# Nanobody side-chain swaps against a Halothiobacillus chemoreceptor zinc-binding domain

The site posed a problem of mixed chemistry: its helices placed acidic side chains among leucines, alanines and neutral amides. A binder had to cover nonpolar surface while accommodating carboxylates, which are costly to bury without a partner. The target was a chemoreceptor zinc-binding domain-containing protein from Halothiobacillus, and the binder was a 115-residue nanobody (VHH).

Target sequence: MTASHSTKAKTFDYDQFINEFEEVTYWHFAWYSQIMAALLFDQSKHIQGHHDCKFGQFLDRTEIPPELKTEFDAVRNLHKQMHESASALIASRNDSKEVEEEIFQEFSELQSLFAAACNALLRVAITRFAKQS

Starting nanobody: EVQLVESGGGLVQAGESLRLSCAASGSLSNILYSGWYRQPPGKQREGVAAILKDGITYYAESVKGRFAISKANAKNTVYLQMNSLRPEDTAVYYCKVFKNLRSYWGQGTQVTVSS

Modelled complex:
């Protein structure tokens, strides 16, 4: 007997979003660490495009509500720039065998801004979820 | 190719306010982020505040609630409003713009806060 009906009239599942976002963020921080290790130890590293990593795939398939758009777009823009910067760093190192300190420091700062943007998005999503509860 | 000129620094007493300006030689409308950084005497340069293309702002914990970053795209200018200044805010303040995978820096403006 399954006459009871769960009314999921909400257009956006905040709980699912929050759980998935936390997971893909963890993998992207690990990706950052792998890039830094490759640069420090002069090792080859294939850089995935920003659409091909787990984080990018999540961004591409997620339809977000309007109240998250500003924070989500900031995360998307910073994520793309991190991949472009990583590709430029690895290519420059391969060509000259040297990594310019300024470019390396900028990549580190992009990671800091990316982490801050991810935290901001997560906090807005959690706040919206709590208000609906 | 982007030139930045900071202004608004000076000597003030603790508790007073200053407003820093950073005039850019080009449009700010497609810049990923811009920000303010400072280098206290004998210390490394540190981030103070950033403003993203989307208008979202971030602050170092030590200045949160006292400083406010903003921009006026029509004037190609980034601002830092600094309130409730403390002696530990004494530093050379630098403006930065990140555009086309490159950072552009100003030459810096001195802020000195006396007790």
């Amino acid at each position: 007997m399954t006459a009871s009906h769960s009314t999921k009239a909400k257009t956006f599942d905040y709980d699912q979003f929050i759980n998935e976002f936390e997971e893909v963020t963890y993998w992207h921080f690990a990706w950052y660490s792998q890039i830094m290790a490759a640069l420090l130890f002069d090792q080859s590293k294939h850089i995935q495009g920003h659409h091909d990593c787990k984080f990018g795939q999540f961004l591409d398939r997620t339809e977000i509500p309007p109240e998250l758009k500003t924070e989500f777009d900031a995360v998307r823009n910073l994520h793309k720039q991190m991949h472009e910067s990583a590709s430029a760093l690895i290519a420059s190192r391969n060509d000259s065998k040297e990594v310019e300190e300024e470019i390396f420091q900028e990549f580190s700062e992009l990671q800091s801004l990316f982490a801050a943007a991810c935290n901001a998005l997560l906090r807005v999503a959690i706040t919206r979820f709590a208000k609906q509860s | 190719e982007v030139q930045l000129v900071e202004s608004g620094g000076g000597l003030v007493q603790a508790g007073e306010s200053l407003r820093l300006s950073c005039a850019a030689s080009g449009s700010l409308s497609n810049i990923l982020y811009s920000g303010w950084y400072r280098q206290p005497p004998g210390k490394q340069r540190e981030g103070v505040a950033a403003i993203l293309k989307d208008g979202i702002t971030y602050y170092a914990e030590s200045v949160k609630g006292r400083f406010a970053i903003s921009k006026a795209n029509a004037k190609n200018t980034v601002y830092l409003q600094m309130n409730s200044l403390r002696p530990e805010d004494t530093a050379v303040y630098y403006c930065k713009v990140f555009k086309n995978l490159r950072s552009y820096w100003g030459q810096g403006t001195q802020v000195t806060v006396s007790s």

Every structure was modelled and every verdict on binding came from a predicted interface score, with nothing measured. Each candidate was built from, and compared with, the best design so far, called the parent. All swaps were in the nanobody, numbered sequentially rather than by an antibody scheme.

## p.Ile56Leu + p.Lys96Phe + p.Phe98Tyr

In the starting nanobody, Ile56 of CDR2 rested on target Thr70 and Glu71. In CDR3, Lys96 formed salt bridges with target Glu106 and Glu109, and Phe98 lay against target Glu106 and Leu110.

The candidate ranked worse and could not be placed reliably on the target. Putting an uncharged ring where lysine had balanced the glutamates was a plausible cause, although the swaps could not be separated.

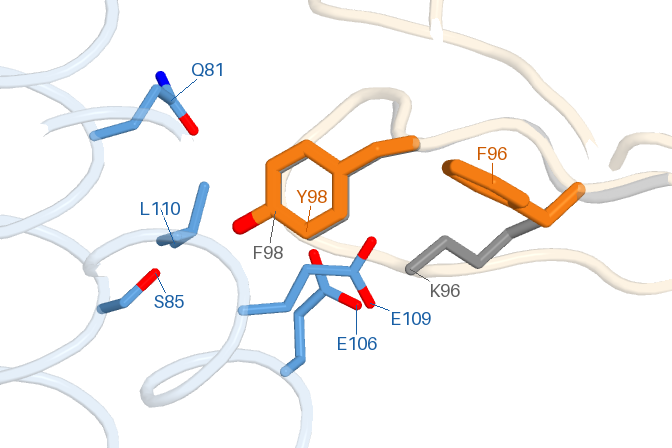
Swaps p.Phe98Tyr and p.Lys96Phe are overlaid on the parent's pose near target Glu106, Glu109 and Leu110, with old side chains gray, new ones orange and target residues blue. The close-ups each come from a single predicted structure, whose polar contacts are dashed; some don't hold up in repeat predictions, and the text doesn't count them.

## p.Tyr58Gly + p.Lys96Gln + p.Leu101Asn

Tyr58 of CDR2 covered target Ala116 and Ala117, Lys96 paired with the target's glutamates, and Leu101 of CDR3 touched target Glu84.

This combination ranked worse, with no dependable binding geometry. It removed a ring, a positive charge and a nonpolar side chain together, and any of those losses might have mattered.

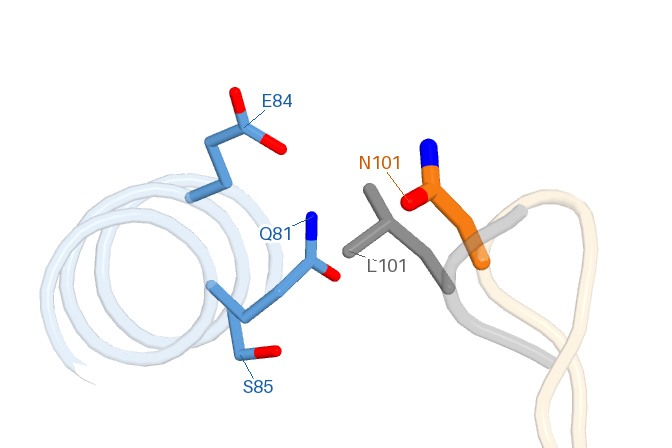
The p.Leu101Asn swap is superimposed on the parent's pose beside target Gln81, Glu84 and Ser85.

## p.Phe98Trp

The CDR3 ring of Phe98 sat against target Glu106 and Leu110.

With tryptophan there, the ranking was essentially unchanged, so the parent stayed. Trp98 still touched target Glu106 and gained a hydrogen bond to Gln81, but left Leu110. Nanobody Tyr33 lost its hydrogen bond to target Glu106, and Lys96 its salt bridge to the same residue. The gains and losses may have cancelled.

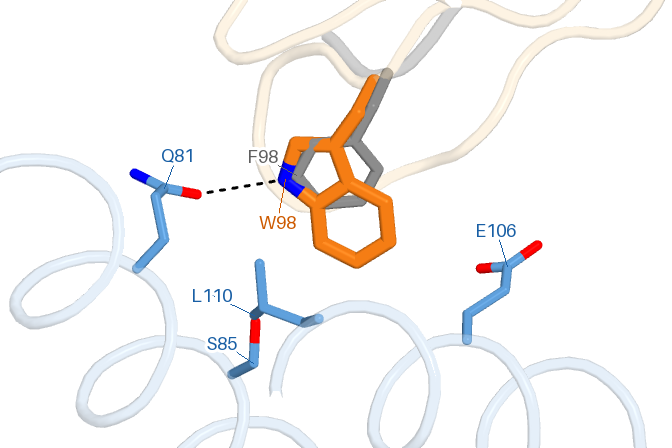
The p.Phe98Trp swap is shown with target Gln81, Ser85, Glu106 and Leu110.

## p.Ile56Pro

Ile56 in CDR2 leaned on target Thr70 and Glu71.

The proline candidate ranked better and became the parent. Pro56 retained target Thr70 and exchanged Glu71 for Ala74. Its compact nonpolar ring probably suited the methyl groups of threonine and alanine, and it may also have steadied the loop.

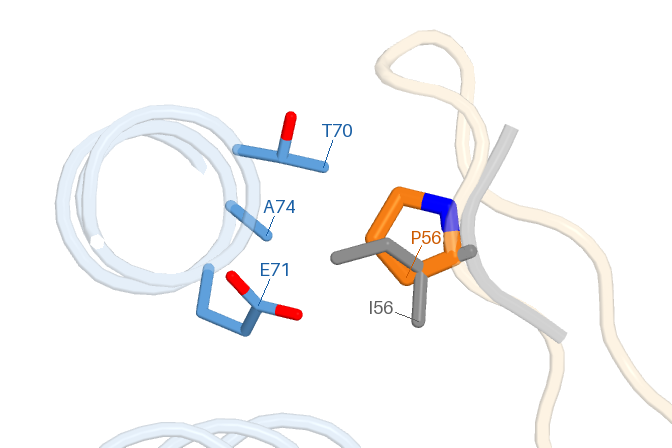
The p.Ile56Pro swap is shown beside target Thr70, Glu71 and Ala74.

## p.Asp54Glu

In the new parent, Asp54 of CDR2 hydrogen-bonded to target Asn77 and touched target Asp73, bringing like charges close together.

Glutamate ranked better and was carried forward alongside Pro56. Glu54 kept the hydrogen bond and lay along target Asp73, Ala74 and Asn77 without the close approach of charges. The extra methylene probably let the carboxylate move away from Asp73 while adding contact surface.

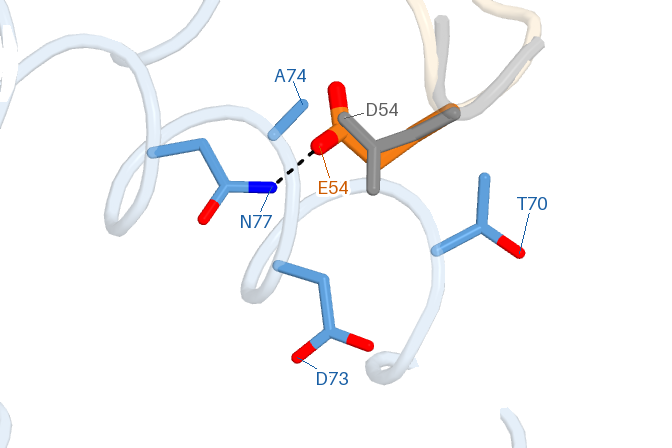
The p.Asp54Glu swap is shown with target Thr70, Asp73, Ala74 and Asn77.

## p.Tyr33Leu + p.Leu52Gln + p.Ser103His

Tyr33 of CDR1 hydrogen-bonded to target Glu106 and rested on Glu109 and Leu113. Leu52 of CDR2 met target Leu78, while Ser103 of CDR3 also hydrogen-bonded to target Glu106.

The result ranked far worse and yielded no trustworthy complex. Removing the hydroxyls that served Glu106 or making the leucine contact polar could each have contributed.

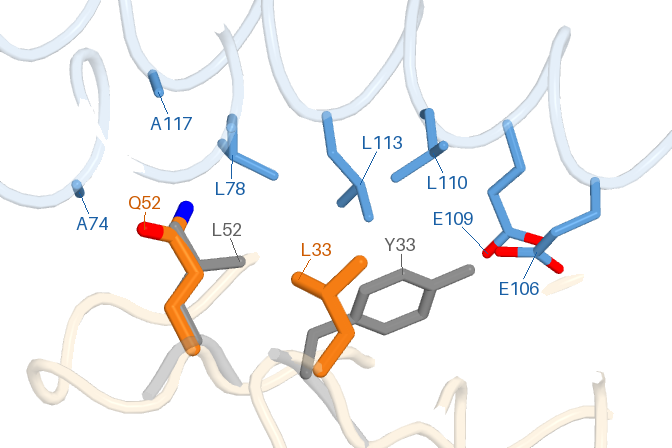
Swaps p.Tyr33Leu and p.Leu52Gln are laid onto the parent's pose near target Leu78, Glu106, Glu109 and Leu113.

## p.Pro56Glu

Pro56 of CDR2 touched target Thr70 in this parent.

Changing this residue alone made the candidate rank far worse, and its placement was uncertain. The likely difficulty was a new negative charge near target Glu71 and the nanobody's own Glu54, at a position that had held nonpolar side chains.

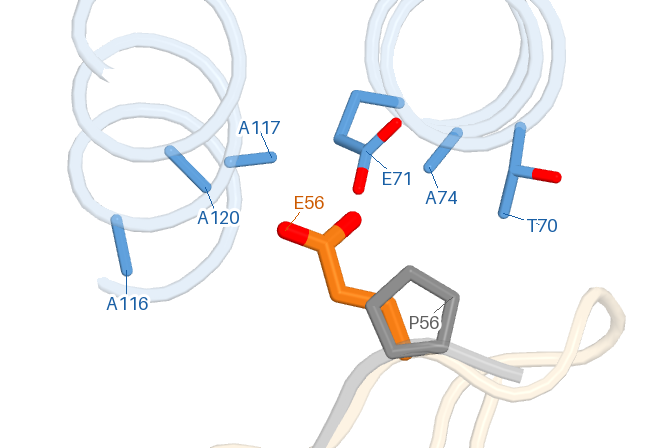
The p.Pro56Glu swap is overlaid on the parent's pose near target Thr70, Glu71 and Ala74.

## p.Tyr33Asn + p.Phe98Val + p.Ser103His

Tyr33 and Ser103 both hydrogen-bonded to target Glu106, with Tyr33 also contacting Glu109 and Leu113. Phe98 spanned target Gln81, Glu106 and Leu110.

Together the swaps ranked far worse, leaving no credible docked arrangement. Smaller side chains in place of the rings may have hollowed out the interface, but the histidine could also have been responsible.

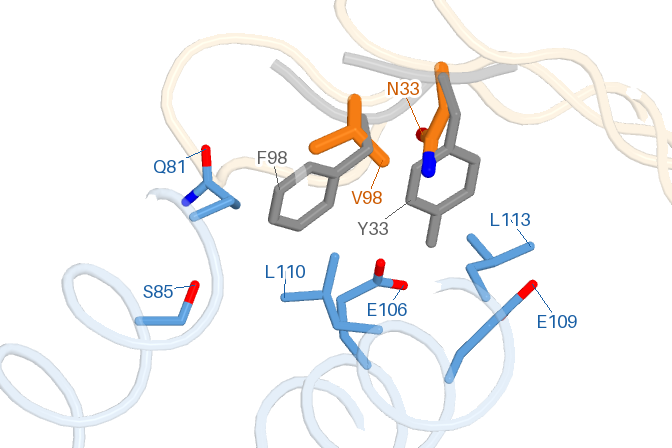
Swaps p.Tyr33Asn and p.Phe98Val are superimposed on the parent's pose with target Gln81, Glu106, Leu110 and Leu113.

## p.Tyr58Arg

The ring of Tyr58 in CDR2 lay across target Ala116 and Ala117.

Arginine ranked far worse. Arg58 reached only target Ala116, and nanobody Phe98 lost contact with target Gln81. Although the site was acidic overall, this alanine patch offered no counter-charge, so it probably suited a flat ring better than a flexible cation.

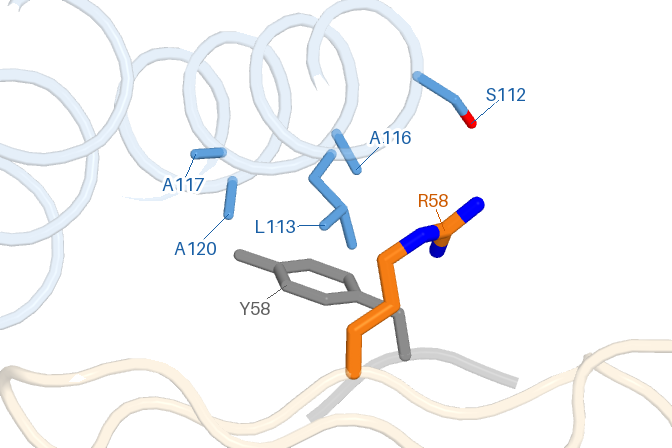
The p.Tyr58Arg swap is shown beside target Leu113, Ala116, Ala117 and Ala120.

## p.Leu32Phe + p.Glu54Asp + p.Phe98Leu

Leu32 of CDR1 contacted target Asn77, Leu78 and Gln81. Glu54 lay along target Asp73, Ala74 and Asn77, hydrogen-bonding to the last, and Phe98 touched target Gln81, Glu106 and Leu110.

This candidate ranked far worse, and its binding mode was unresolved. Aspartate had already ranked below glutamate at position 54, but crowding at 32 or loss of the ring at 98 may have added to the drop.

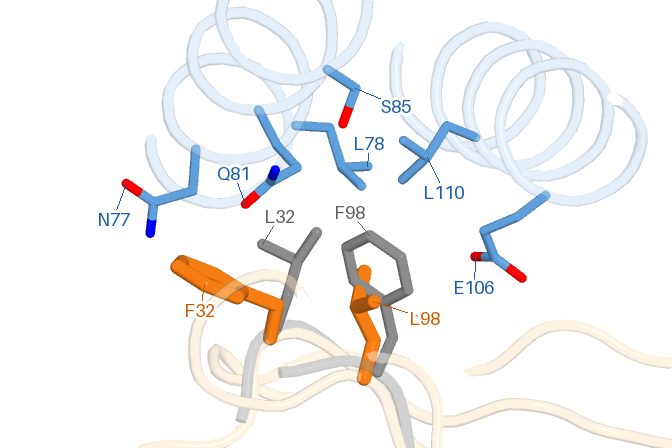
Swaps p.Leu32Phe and p.Phe98Leu are laid onto the parent's pose near target Asn77, Leu78, Gln81 and Leu110.

## p.Leu32Val

Leu32 in CDR1 sat against target Asn77, Leu78 and Gln81.

The shorter side chain ranked better, and Val32 joined Glu54 and Pro56 in the parent. It touched only target Gln81. Elsewhere, nanobody Glu54 kept only its hydrogen bond to target Asn77, Lys96 lost its salt bridge to target Glu109, and Phe98 drew away from target Gln81. These contact changes did not explain the gain.

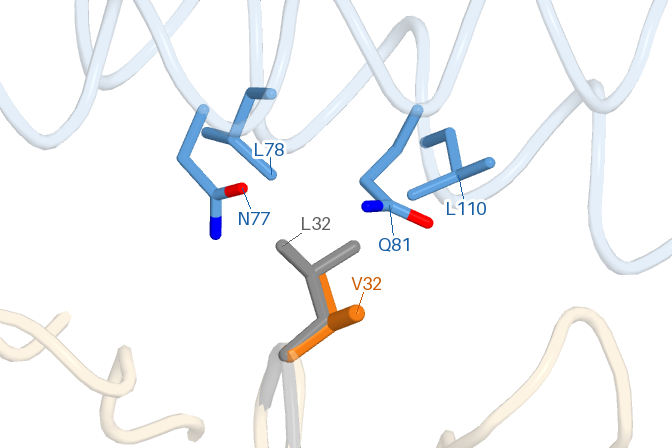
The p.Leu32Val swap is shown with target Asn77, Leu78, Gln81 and Leu110.

## p.Tyr33Leu

Tyr33 of CDR1 still hydrogen-bonded to target Glu106 and covered Glu109 and Leu113.

On its own, leucine ranked far worse and gave no reliable complex. It lacked both the broad ring and the hydroxyl that probably suited this partly acidic, partly nonpolar surface. The swap might therefore have been enough to explain the earlier combination that contained it.

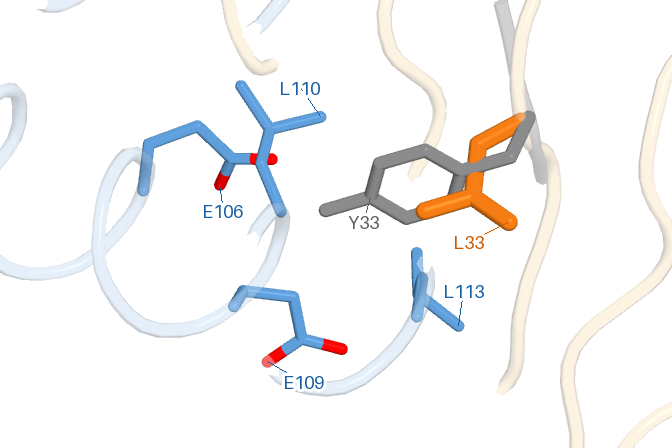
The p.Tyr33Leu swap is overlaid on the parent's pose with target Glu106, Glu109, Leu110 and Leu113.

## p.Tyr33Phe + p.Leu52Met + p.Glu54Asp

Tyr33 engaged target Glu106, Glu109 and Leu113, and Leu52 met target Leu78. Glu54 touched target Asp73 and Ala74 and hydrogen-bonded to Asn77.

Conservative as each swap was, the candidate ranked far worse and could not be positioned with confidence. The missing tyrosine hydroxyl was only one possible cause, since the less favored Asp54 returned and a more flexible methionine arrived with it.

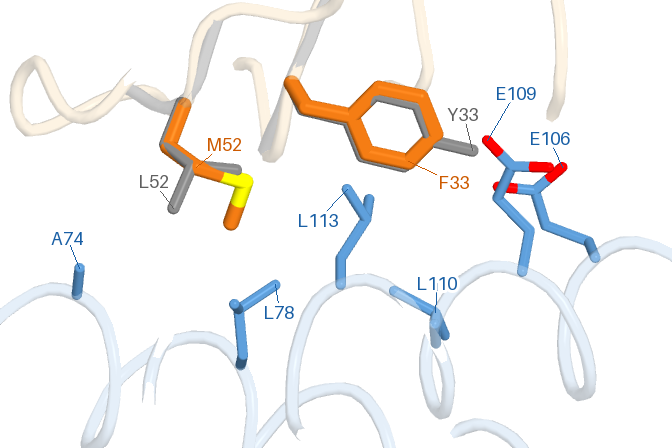
Swaps p.Tyr33Phe and p.Leu52Met are superimposed on the parent's pose near target Leu78, Glu106 and Leu113.

## p.Lys96Pro

In this parent, Lys96 of CDR3 formed a salt bridge with target Glu106.

Proline ranked far worse, with no convincing placement on the target. Every replacement tried here had removed the positive charge, suggesting that it mattered, though proline could also have distorted the backbone at the base of CDR3.

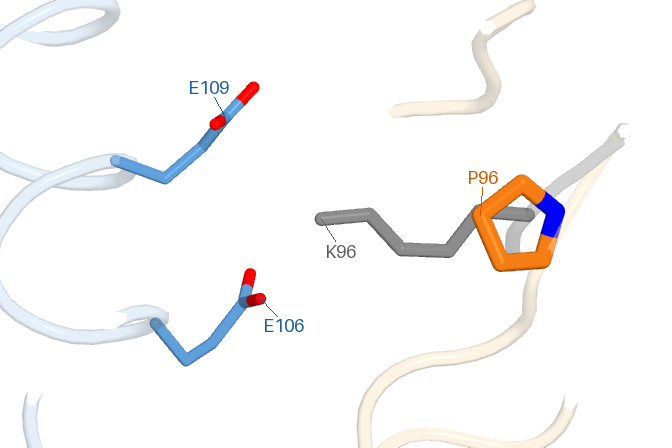
The p.Lys96Pro swap is laid onto the parent's pose beside target Glu106 and Glu109.

## p.Pro56Leu + p.Tyr58Phe + p.Phe98Trp

Pro56 touched target Thr70 and Ala74, Tyr58 covered target Ala116 and Ala117, and Phe98 rested on target Glu106 and Leu110.

The candidate ranked better, and all three swaps were kept. Leu56 contacted target Thr70 and Glu71, Phe58 target Ala116, and Trp98 target Glu106. The Lys96 salt bridge moved from target Glu106 to Glu109. Hydrogen bonds from Tyr33 to target Glu106 and from Glu54 to target Asn77 disappeared.

Larger or less polar side chains may have fitted more snugly, but the contacts offered no clear explanation, and no single swap could be credited. Tryptophan alone had made little difference on the starting design.

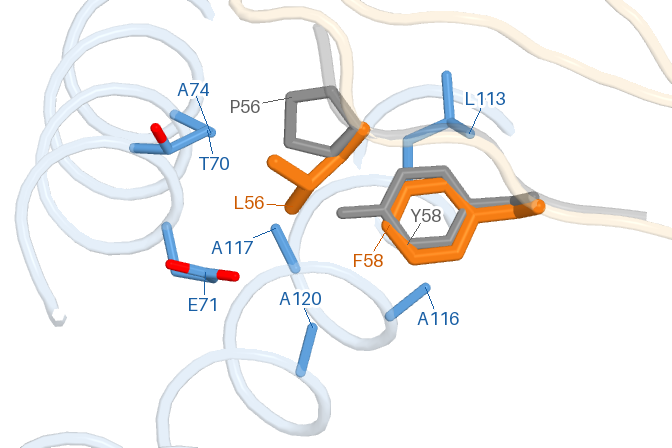
Swaps p.Pro56Leu and p.Tyr58Phe are shown with target Thr70, Glu71, Ala74, Ala116 and Ala117.

## The resulting nanobody

That candidate was the best overall. It carried p.Leu32Val + p.Asp54Glu + p.Ile56Leu + p.Tyr58Phe + p.Phe98Trp, ranked far better than the start, and had a confidently predicted interface.

Final nanobody: EVQLVESGGGLVQAGESLRLSCAASGSLSNIVYSGWYRQPPGKQREGVAAILKEGLTFYAESVKGRFAISKANAKNTVYLQMNSLRPEDTAVYYCKVWKNLRSYWGQGTQVTVSS

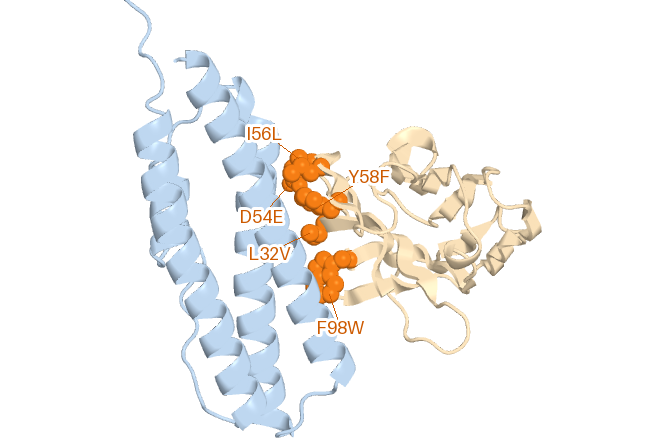
The whole final complex is shown with the target pale blue, the binder pale orange and side chains that differ from the start as orange spheres.

## What the predictions favored

Around target Glu106 and Glu109, the predictions favored a positive charge and hydrogen-bond donors. Nanobody Lys96 paired with Glu109, the untested framework Tyr37 hydrogen-bonded to it, and Ser103 hydrogen-bonded to Glu106. Tyrosine was preferred at nanobody position 33, over target Glu109 and Leu113, even though its hydrogen bond proved dispensable. Position 98 accepted phenylalanine or tryptophan.

Elsewhere, the favored nanobody side chains were mostly nonpolar: a small valine at 32 against target Gln81, proline or leucine at 56 against target Thr70, and an aromatic ring at 58 over target Ala116. Beside target Asp73, glutamate was preferred to aspartate at 54. Nanobody Leu52 met target Leu78, and Leu101 met target Glu84 and Ser85, but neither was tested alone.

The clearest things to avoid were glutamate at 56, arginine at 58, leucine at 33 and proline at 96. More broadly, every candidate that gave up Tyr33 or Lys96 ranked worse, and the predictions favored keeping nanobody charges away from the target's like charges and nonpolar patches.